Client: Which surface does the binder cover on this target, a DUF1836 domain-containing protein from an Anaerolineae bacterium?

Target sequence: MTHYIHRNDLDEMVVEIIHLSTNSSHTMLNDIEIAQPILMQYLEYLADHSPVSDDPSVFSRSEYRYIYLISIVSMRLLIDSRHWPDEVSWDDINATIAASQPVANDIFANPADLSDIVQRLAENHPEPELLLFLSDACHQRLDDKPDEPPIRVKYRPTAFLIFYTILMSLLNNSTIEQPEVN

Starting binder: MTNEEKIEKLDKYYDEIEEVVIKYNEKHNLGLSPGKLDFIASRLDLEVSVMFQDDPDLDGFSVEEMVEDYFKR

Backbone model:
């Protein structure tokens, strides 16, 4: 039973999707849509809106395409590793946004320090390698484009907050194995 | 086919998907926002990427049919 997403799993999924690995695949998007229809609606909402307000989205078409890809990779692996978490509701997303306020305040106040902030966040997080992957995704294209930054520096905190909200919503709806088991 | 050739082919499918989605929105007067069009295009782009893993030639594949099927779901 695998409960901890490792960086190699993330890198392999990106390679499988982006670099067209020869591995056989099932209907990955179907599984996500069945498992988490409201999170997919949240991704649709984010095409037009900021993650924390009704303000318009700040992302370009290219940036949104990339955010969508990284979000799907993260969701797929997390759904598999956490054994199909309960369906996230809009109330769950709103609660996650509210609970994430300290993280949001920190990364928006110190956008140049995003990587350092995430590294500290990861030290006691249930998915530390996924957090570091999501931070890396904000800074460098993981999908094979040459030397083009994926997200403009100014908006990297906003992109990370999207990834973080999706991650924490899923974790909060998953069964967390407690130390009662050996 | 090299990885660079595969990537270039998929980028061309994305461009076609976006164009067809935009045209479908206009033709049927759906009134979708640019962001919703980007969401739909991003979703269908990933579906093509997954299909491409199974069949790199995508024989018989039509972006127009894919977009039409999406809107009829």
């Amino acid at each position: 039973m695998t409960h901890y997403i490792h960086r190699n799993d993330l890198d392999e999924m990106v390679v499988e999707i982006i670099h067209l690995s020869t591995n056989s695949s099932h209907t990955m998007l179907n599984d996500i849509e069945i498992a988490q229809p409201i999170l997919m609606q949240y991704l649709e909402y984010l095409a037009d809106h900021s993650p924390v307000s009704d303000d318009p989205s700040v992302f370009s078409r290219s940036e949104y395409r990339y955010i969508y890809l990284i979000s799907i990779v993260s969701m797929r692996l997390l759904i598999d590793s956490r054994h199909w978490p309960d369906e996230v509701s809009w109330d769950d997303i709103n609660a996650t946004i509210a609970a994430s306020q300290p993280v949001a305040n920190d990364i928006f106040a110190n956008p140049a320090d995003l990587s350092d902030i995430v590294q500290r966040l990861a030290e006691n997080h249930p998915e530390p390698e996924l957090l570091l992957f999501l931070s890396d995704a904000c800074h460098q294209r993981l999908d094979d484009k040459p030397d083009e930054p994926p997200i403009r520096v100014k908006y990297r905190p906003t992109a990370f907050l999207i990834f973080y909200t999706i991650l924490m919503s899923l974790l909060n709806n998953s069964t967390i194995e407690q130390p009662e088991v050996n | 086919m090299t990885n660079e050739e595969k990537i270039e082919k998929l980028d061309k499918y994305y461009d076609e998907i976006e164009e067809v989605v935009i045209k479908y929105n206009e033709k049927h007067n759906l009134g979708l926002s640019p962001g919703k069009l980007d969401f739909i295009a991003s979703r269908l782009d990933l579906e093509v990427s997954v299909m491409f893993q199974d069949d790199p030639d995508l024989d018989g594949f039509s972006v127009e049919e894919m977009v039409e099927d999406y809107f009829k779901r």

Consultant: The binder's first two helices cover a mostly helical patch of the target. It includes nonpolar Ile17, Leu20, Met28, Leu29 and Leu43, aromatic Tyr64 and Tyr68, basic Arg61 and Arg65, and acidic Glu33, Glu44 and Asp48. All structures and binding outcomes here are computed estimates, with nothing measured.

Client: Taking the best design so far as the reference, step one changes the binder with Phe39Ala and Ser42Trp. Phe39 rests against the target's Leu43, Glu44, Tyr64 and Tyr68, and Ser42 against Tyr68.

Consultant: Computed binding goes down sharply, and no reliable placement emerges. Removing a ring may leave a hollow, and tryptophan may crowd Tyr68, but the effects cannot be separated.

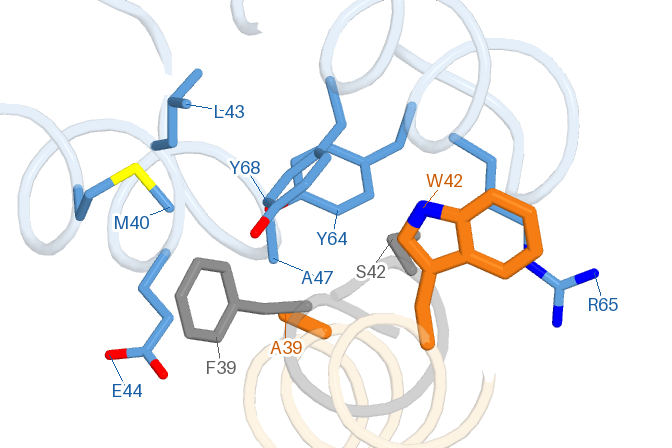
Phe39Ala and Ser42Trp near the target's Leu43, Tyr64 and Tyr68, with old side chains gray, new ones orange and target residues blue. These views use one predicted model apiece and draw its polar contacts as dashes; only those that persist from model to model count as bonds in the text.

Client: What about Lys6Leu with Gly35Tyr? Lys6 lies on the target's Leu20, and the Gly35 backbone hydrogen-bonds to its Asp48.

Consultant: The pair is inferior by the score, with an uncertain docking position. Tyrosine may obstruct the close approach that glycine allows, though Leu6 could also be responsible.

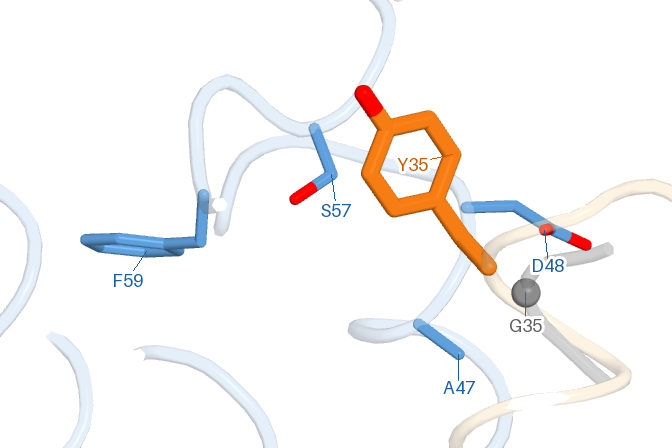
Gly35Tyr beside the target's Ala47 and Asp48.

Client: Next come Pro34Asn and Val50Tyr. Pro34 grazes the target's Asp48, and Val50 its Ser25 and His26.

Consultant: Computed binding is essentially unchanged, so the reference stays. Asn34 remains peripheral and Tyr50 settles against the target's Met28. Binder Asp38 gains a salt bridge to Arg61 while Asp11 loses its own to Arg65, so gains and losses may cancel.

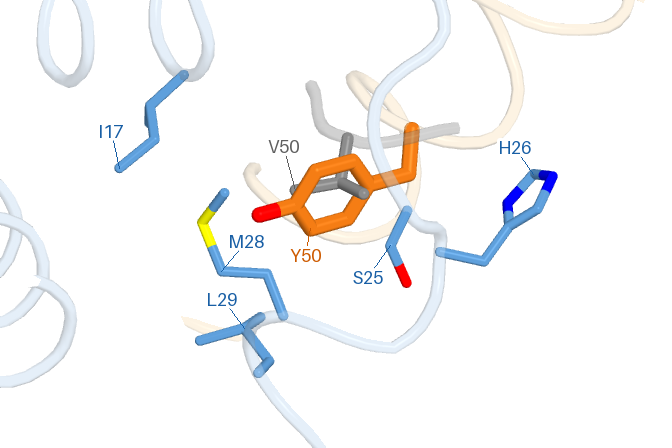
Val50Tyr with the target's Ser25, His26 and Met28.

Client: And Glu18Asp? Glu18, on the first helix, leans on the target's Arg61 and pairs with its charge.

Consultant: Computed binding goes up, making this the reference. Asp18 keeps the salt bridge, and Arg61 now also pairs with binder Asp38 and Asp45 and hydrogen-bonds to Ser42. The shorter acid probably lets the arginine settle among these partners, outweighing lost contacts between binder Asp11 and Arg65 and between binder Leu46 and Ile17.

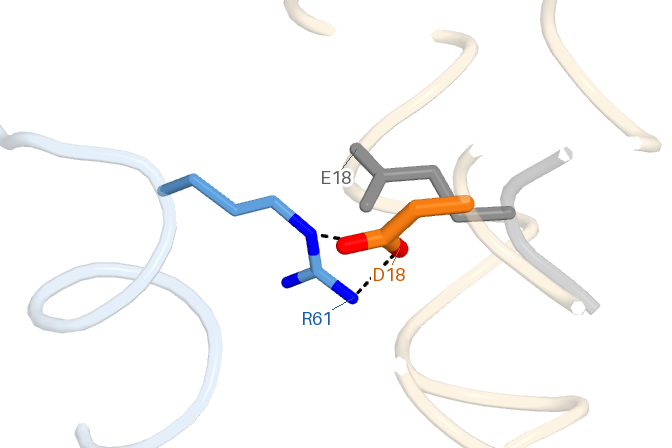
Glu18Asp beside the target's Arg61.

Client: How does Asp45Gln fare? Asp45, on the second helix, forms salt bridges with the target's Arg61 and Arg65.

Consultant: It is expected to hurt badly, and the binder has no dependable pose. Glutamine can hydrogen-bond but is neutral, which suggests that these arginines need a countercharge here.

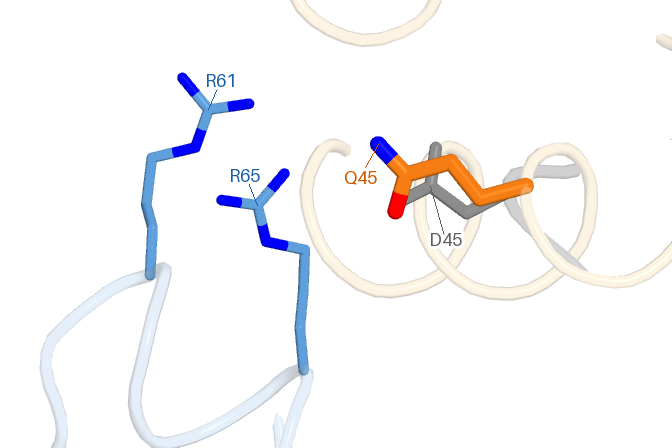
Asp45Gln with the target's Arg61 and Arg65.

Client: Suppose Asp45Gln comes with Asp38Leu. Besides the arginine bridges from Asp45, that replaces Asp38, which pairs with the target's Arg61 and touches Tyr64.

Consultant: That is far inferior by the score. The binder shifts, with Leu38 against Ala47, Arg61 and Tyr64, and Gln45 hydrogen-bonded to Arg65. Binder Ser42 loses its bond to Arg61, and Asp11 nears the target's like-charged Glu148. The new contacts apparently cannot replace the lost charge pairs.

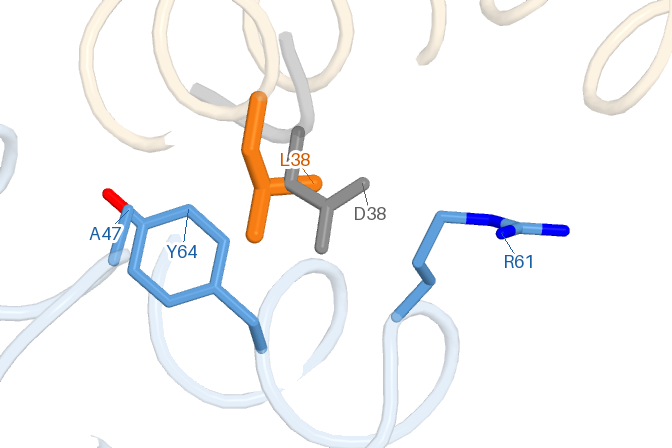
Asp38Leu among the target's Ala47, Arg61 and Tyr64.

Client: What does Ala41Glu do? Ala41 only brushes the target's Arg61.

Consultant: Computed binding drops steeply, with no trustworthy pose. An acid near arginine sounds attractive, but Arg61 already has acidic partners, and a longer side chain may crowd or repel them.

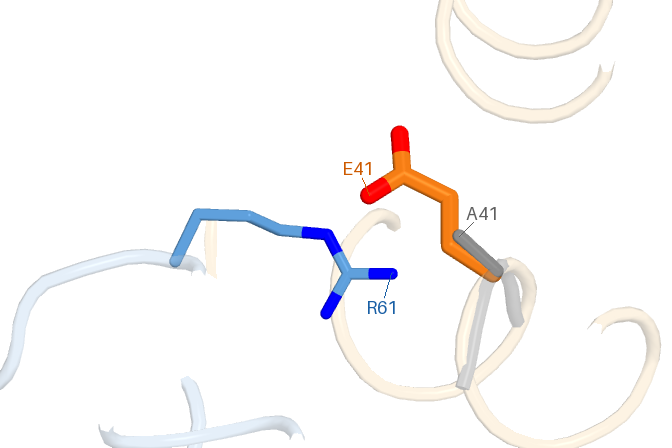
Ala41Glu near the target's Arg61, with the variant overlaid on the earlier pose.

Client: And Asp45Met, again replacing the acid that bridges the target's Arg61 and Arg65?

Consultant: It too is expected to hurt greatly, leaving the placement unresolved. Methionine could lie along an arginine's carbon chain but, like glutamine, cannot balance its charge.

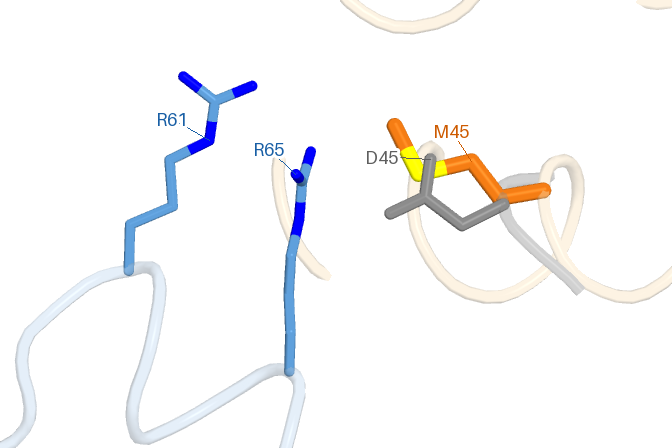
Asp45Met with the target's Arg61 and Arg65.

Client: Now take Phe39Tyr with Val50Met. In the reference, Phe39 contacts the target's Met40, Leu43, Glu44, Tyr64 and Tyr68, while Val50 touches Ser25.

Consultant: This design is superior by the score and becomes the reference. Tyr39 keeps the ring's contacts except Met40, and Met50 reaches His26, Met28 and Leu29. Flexible methionine plausibly fills that largely nonpolar patch better than valine, although either change could supply the gain.

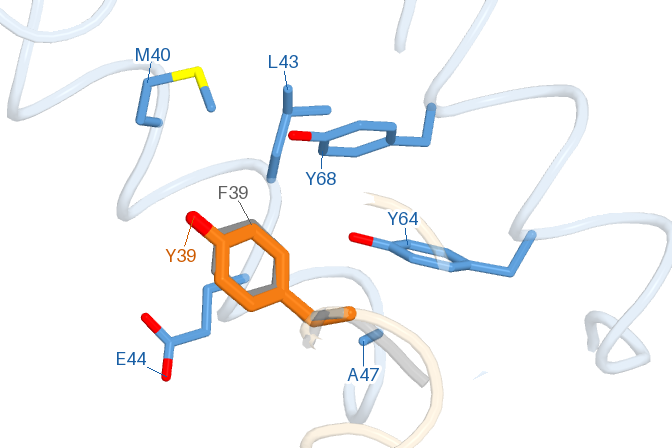
Phe39Tyr among the target's Met40, Leu43, Glu44, Tyr64 and Tyr68.

Client: What about Lys36Arg, Tyr39Lys and Arg43Glu? Lys36 pairs with the target's Glu44, Arg43 pairs with Glu33, and Tyr39 sits against Leu43, Glu44, Tyr64 and Tyr68.

Consultant: Computed binding goes down a long way, and no clear pose is found. Lys39 gives up the ring, and Glu43 puts an acid where the target offers another. Both are plausible costs, though no change is isolated.

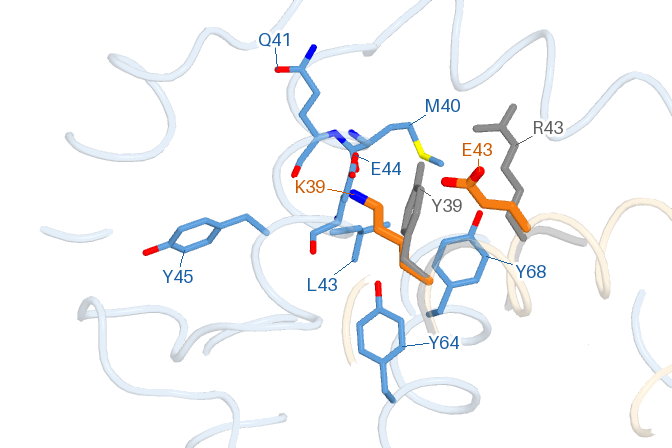
Tyr39Lys and Arg43Glu near the target's Glu44, Tyr64 and Tyr68, with the variant overlaid on the earlier pose.

Client: The next step combines Asn3Arg, Pro34Asn and Gln53Asn. Asn3 has no lasting contact, Pro34 skims the target's Asp48, and Gln53 touches Leu20 and hydrogen-bonds to the Glu16 backbone.

Consultant: Together they are expected to help, and all three enter the reference. Arg3 hydrogen-bonds to the target's His19 and forms a salt bridge with Asp144. Asn53 stays on Leu20 but bonds to the Ser21 backbone, while Asn34 hardly engages. Arginine's long reach may add an anchor at the edge, but the credit belongs to the set.

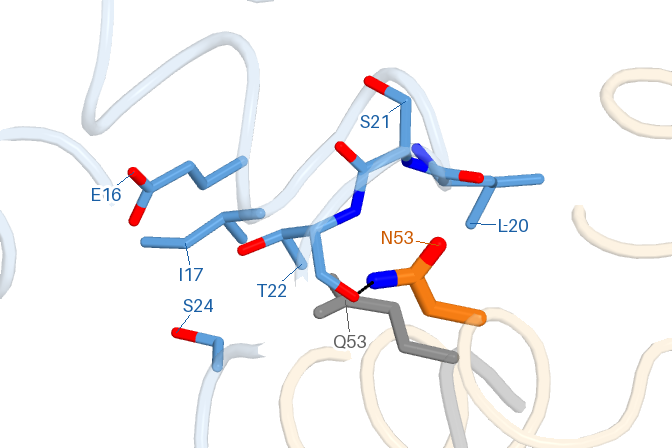
Gln53Asn with the target's Glu16, Leu20 and Ser21.

Client: How about Ile22Glu, Ser33Lys and Ser49Lys? Ile22 makes no consistent contact, Ser33 hydrogen-bonds to the target's Asp48, and Ser49 to the Ile17 backbone.

Consultant: The result is much inferior by the score, despite new contacts. Glu22 pairs with Arg61, and Lys49 lies along Ile17, Ile18 and His19, bonding to the backbone there. But Lys33 scarcely meets Asp48, and binder Asp11, Tyr14 and Ser42 lose their contacts with Lys145, Arg65 and Arg61, respectively. The additions seem to disturb the existing fit.

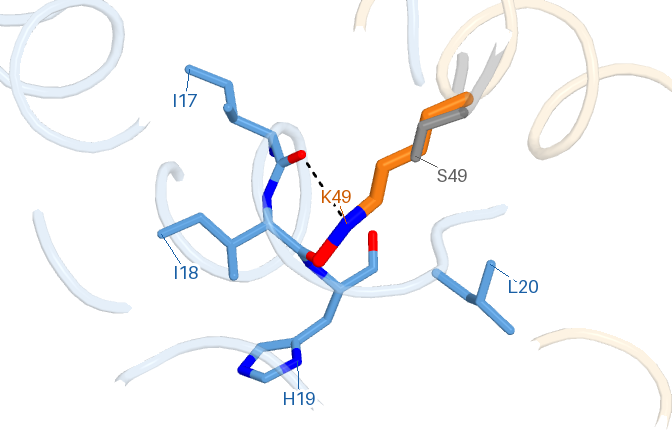
Ser49Lys along the target's Ile17, Ile18 and His19.

Client: What does Asp38Leu do alone? Asp38 currently rests on the target's Arg61 and forms a salt bridge with it.

Consultant: Computed binding goes down. The binder adopts a different pose, with Leu38 against Tyr64, Arg65 and Tyr68. The acid probably helps position the helix in a way that nonpolar packing does not.

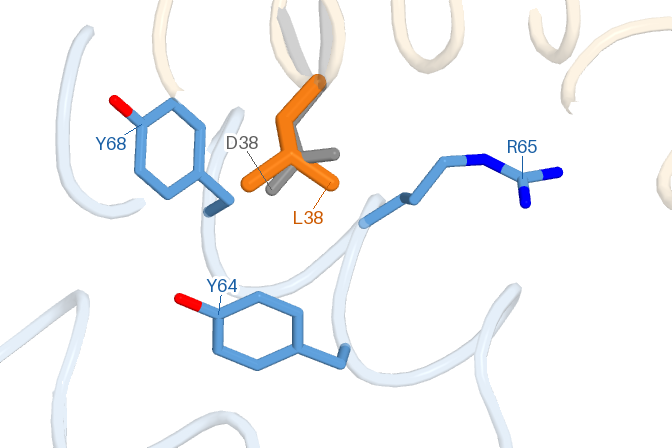
Asp38Leu near the target's Tyr64, Arg65 and Tyr68, with the old binder overlaid on the new pose.

Client: And Asp38Leu alongside Lys6Arg and Tyr39Thr? Asp38 pairs with the target's Arg61, Lys6 covers Leu20, and Tyr39 meets Leu43, Glu44, Tyr64 and Tyr68.

Consultant: That is expected to hurt substantially. Arg6 only grazes His19, and Leu38 lies against Arg61, Tyr64 and Arg65. Thr39 touches Glu44 and hydrogen-bonds to Tyr64 but misses Leu43 and Tyr68. Binder Ser42 and Asp45 also lose their bonds to Arg61, so both packing and charge pairing appear to suffer.

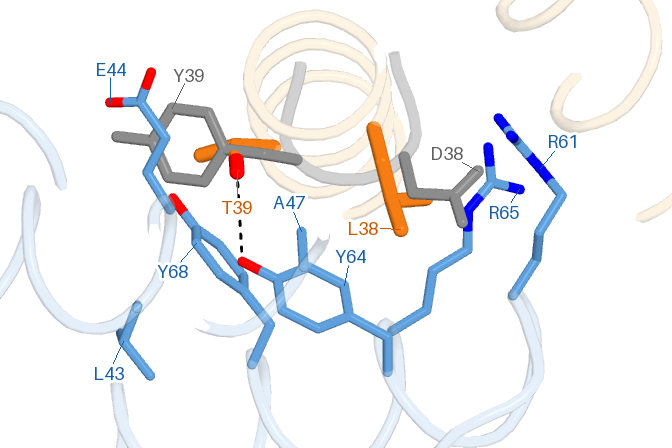
Tyr39Thr and Asp38Leu near the target's Leu43, Glu44, Arg61, Tyr64 and Tyr68.

Client: Consider Glu4Lys, Tyr39Thr and Ser49Lys. Glu4 has no regular partner, Tyr39 fills the space by the target's Leu43, Tyr64 and Tyr68, and Ser49 bonds to the Ile17 backbone.

Consultant: Computed binding falls heavily, and the docking is uncertain. This fits a need for a ring at position 39, though every loss of that ring comes with other changes, and Lys49 is also suspect.

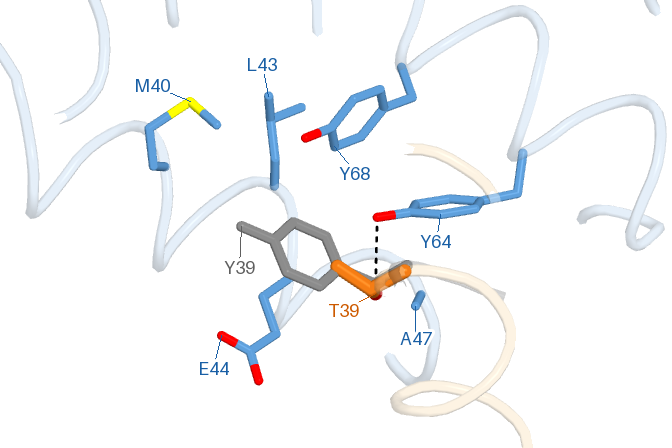
Tyr39Thr among the target's Leu43, Glu44, Tyr64 and Tyr68.

Client: What about Tyr14Phe with Asp45Arg? Tyr14 lies against the target's Arg65, and Asp45 bridges Arg61 and Arg65.

Consultant: The pair is far inferior by the score, with no convincing placement. Arg45 would face positive charges, so repulsion is the likely cause, consistent with the other replacements of this acid. The effect of Phe14 alone is unknown.

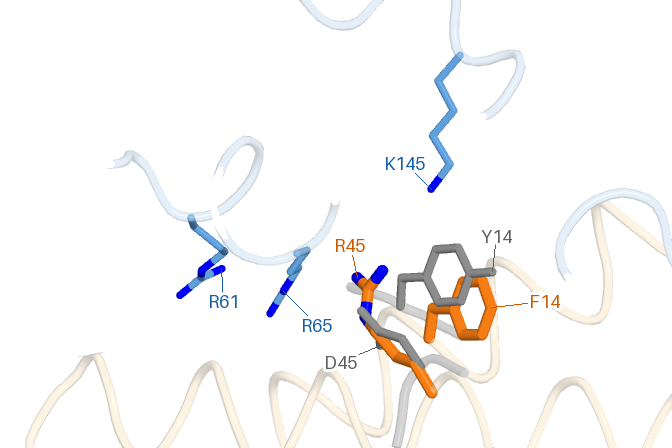
Asp45Arg and Tyr14Phe near the target's Arg61, Arg65 and Lys145.

Client: Which design comes out best overall?

Consultant: The one carrying Asn3Arg, Glu18Asp, Pro34Asn, Phe39Tyr, Val50Met and Gln53Asn. Its computed binding is far above that of the start, and its interface is predicted with confidence.

Final binder: MTREEKIEKLDKYYDEIDEVVIKYNEKHNLGLSNGKLDYIASRLDLEVSMMFNDDPDLDGFSVEEMVEDYFKR

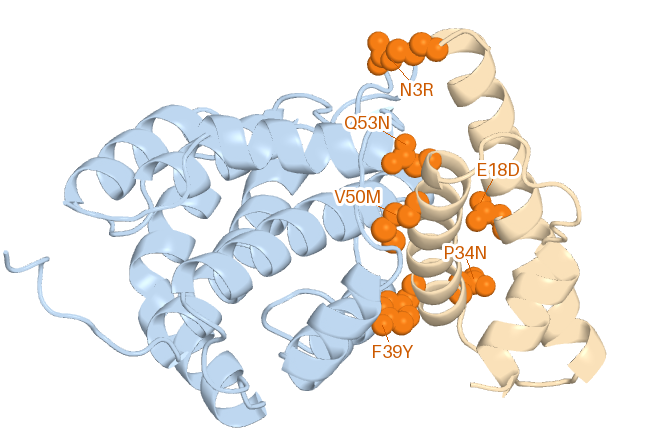
The whole final complex, with the target pale blue, the binder pale orange and side chains that differ from the start as orange spheres.

Client: So what does this target want from a binder?

Consultant: The predictions favor aspartates at binder positions 18, 38 and 45, facing the target's Arg61 and, for Asp45, Arg65 too. Single changes support each of these. With less direct evidence, they favor an aromatic ring at 39 against Leu43, Tyr64 and Tyr68, and nonpolar Leu46 and Met50 over the patch around Leu29.

Around that core, the favored design has binder Arg3, Lys36 and Arg43 opposite the target's Asp144, Glu44 and Glu33. Small Ser33 and Gly35 meet Asp48, Ser42 and Ser49 supply compact hydrogen bonds, and Lys6, Phe52 and Asn53 cover Leu20.

The predictions argue against removing the negative charge at 38 or 45 and against adding glutamate at 41. More tentatively, they disfavor losing the ring at 39, reversing the charge at 43, or putting bulky side chains at 33, 35, 42 and 49.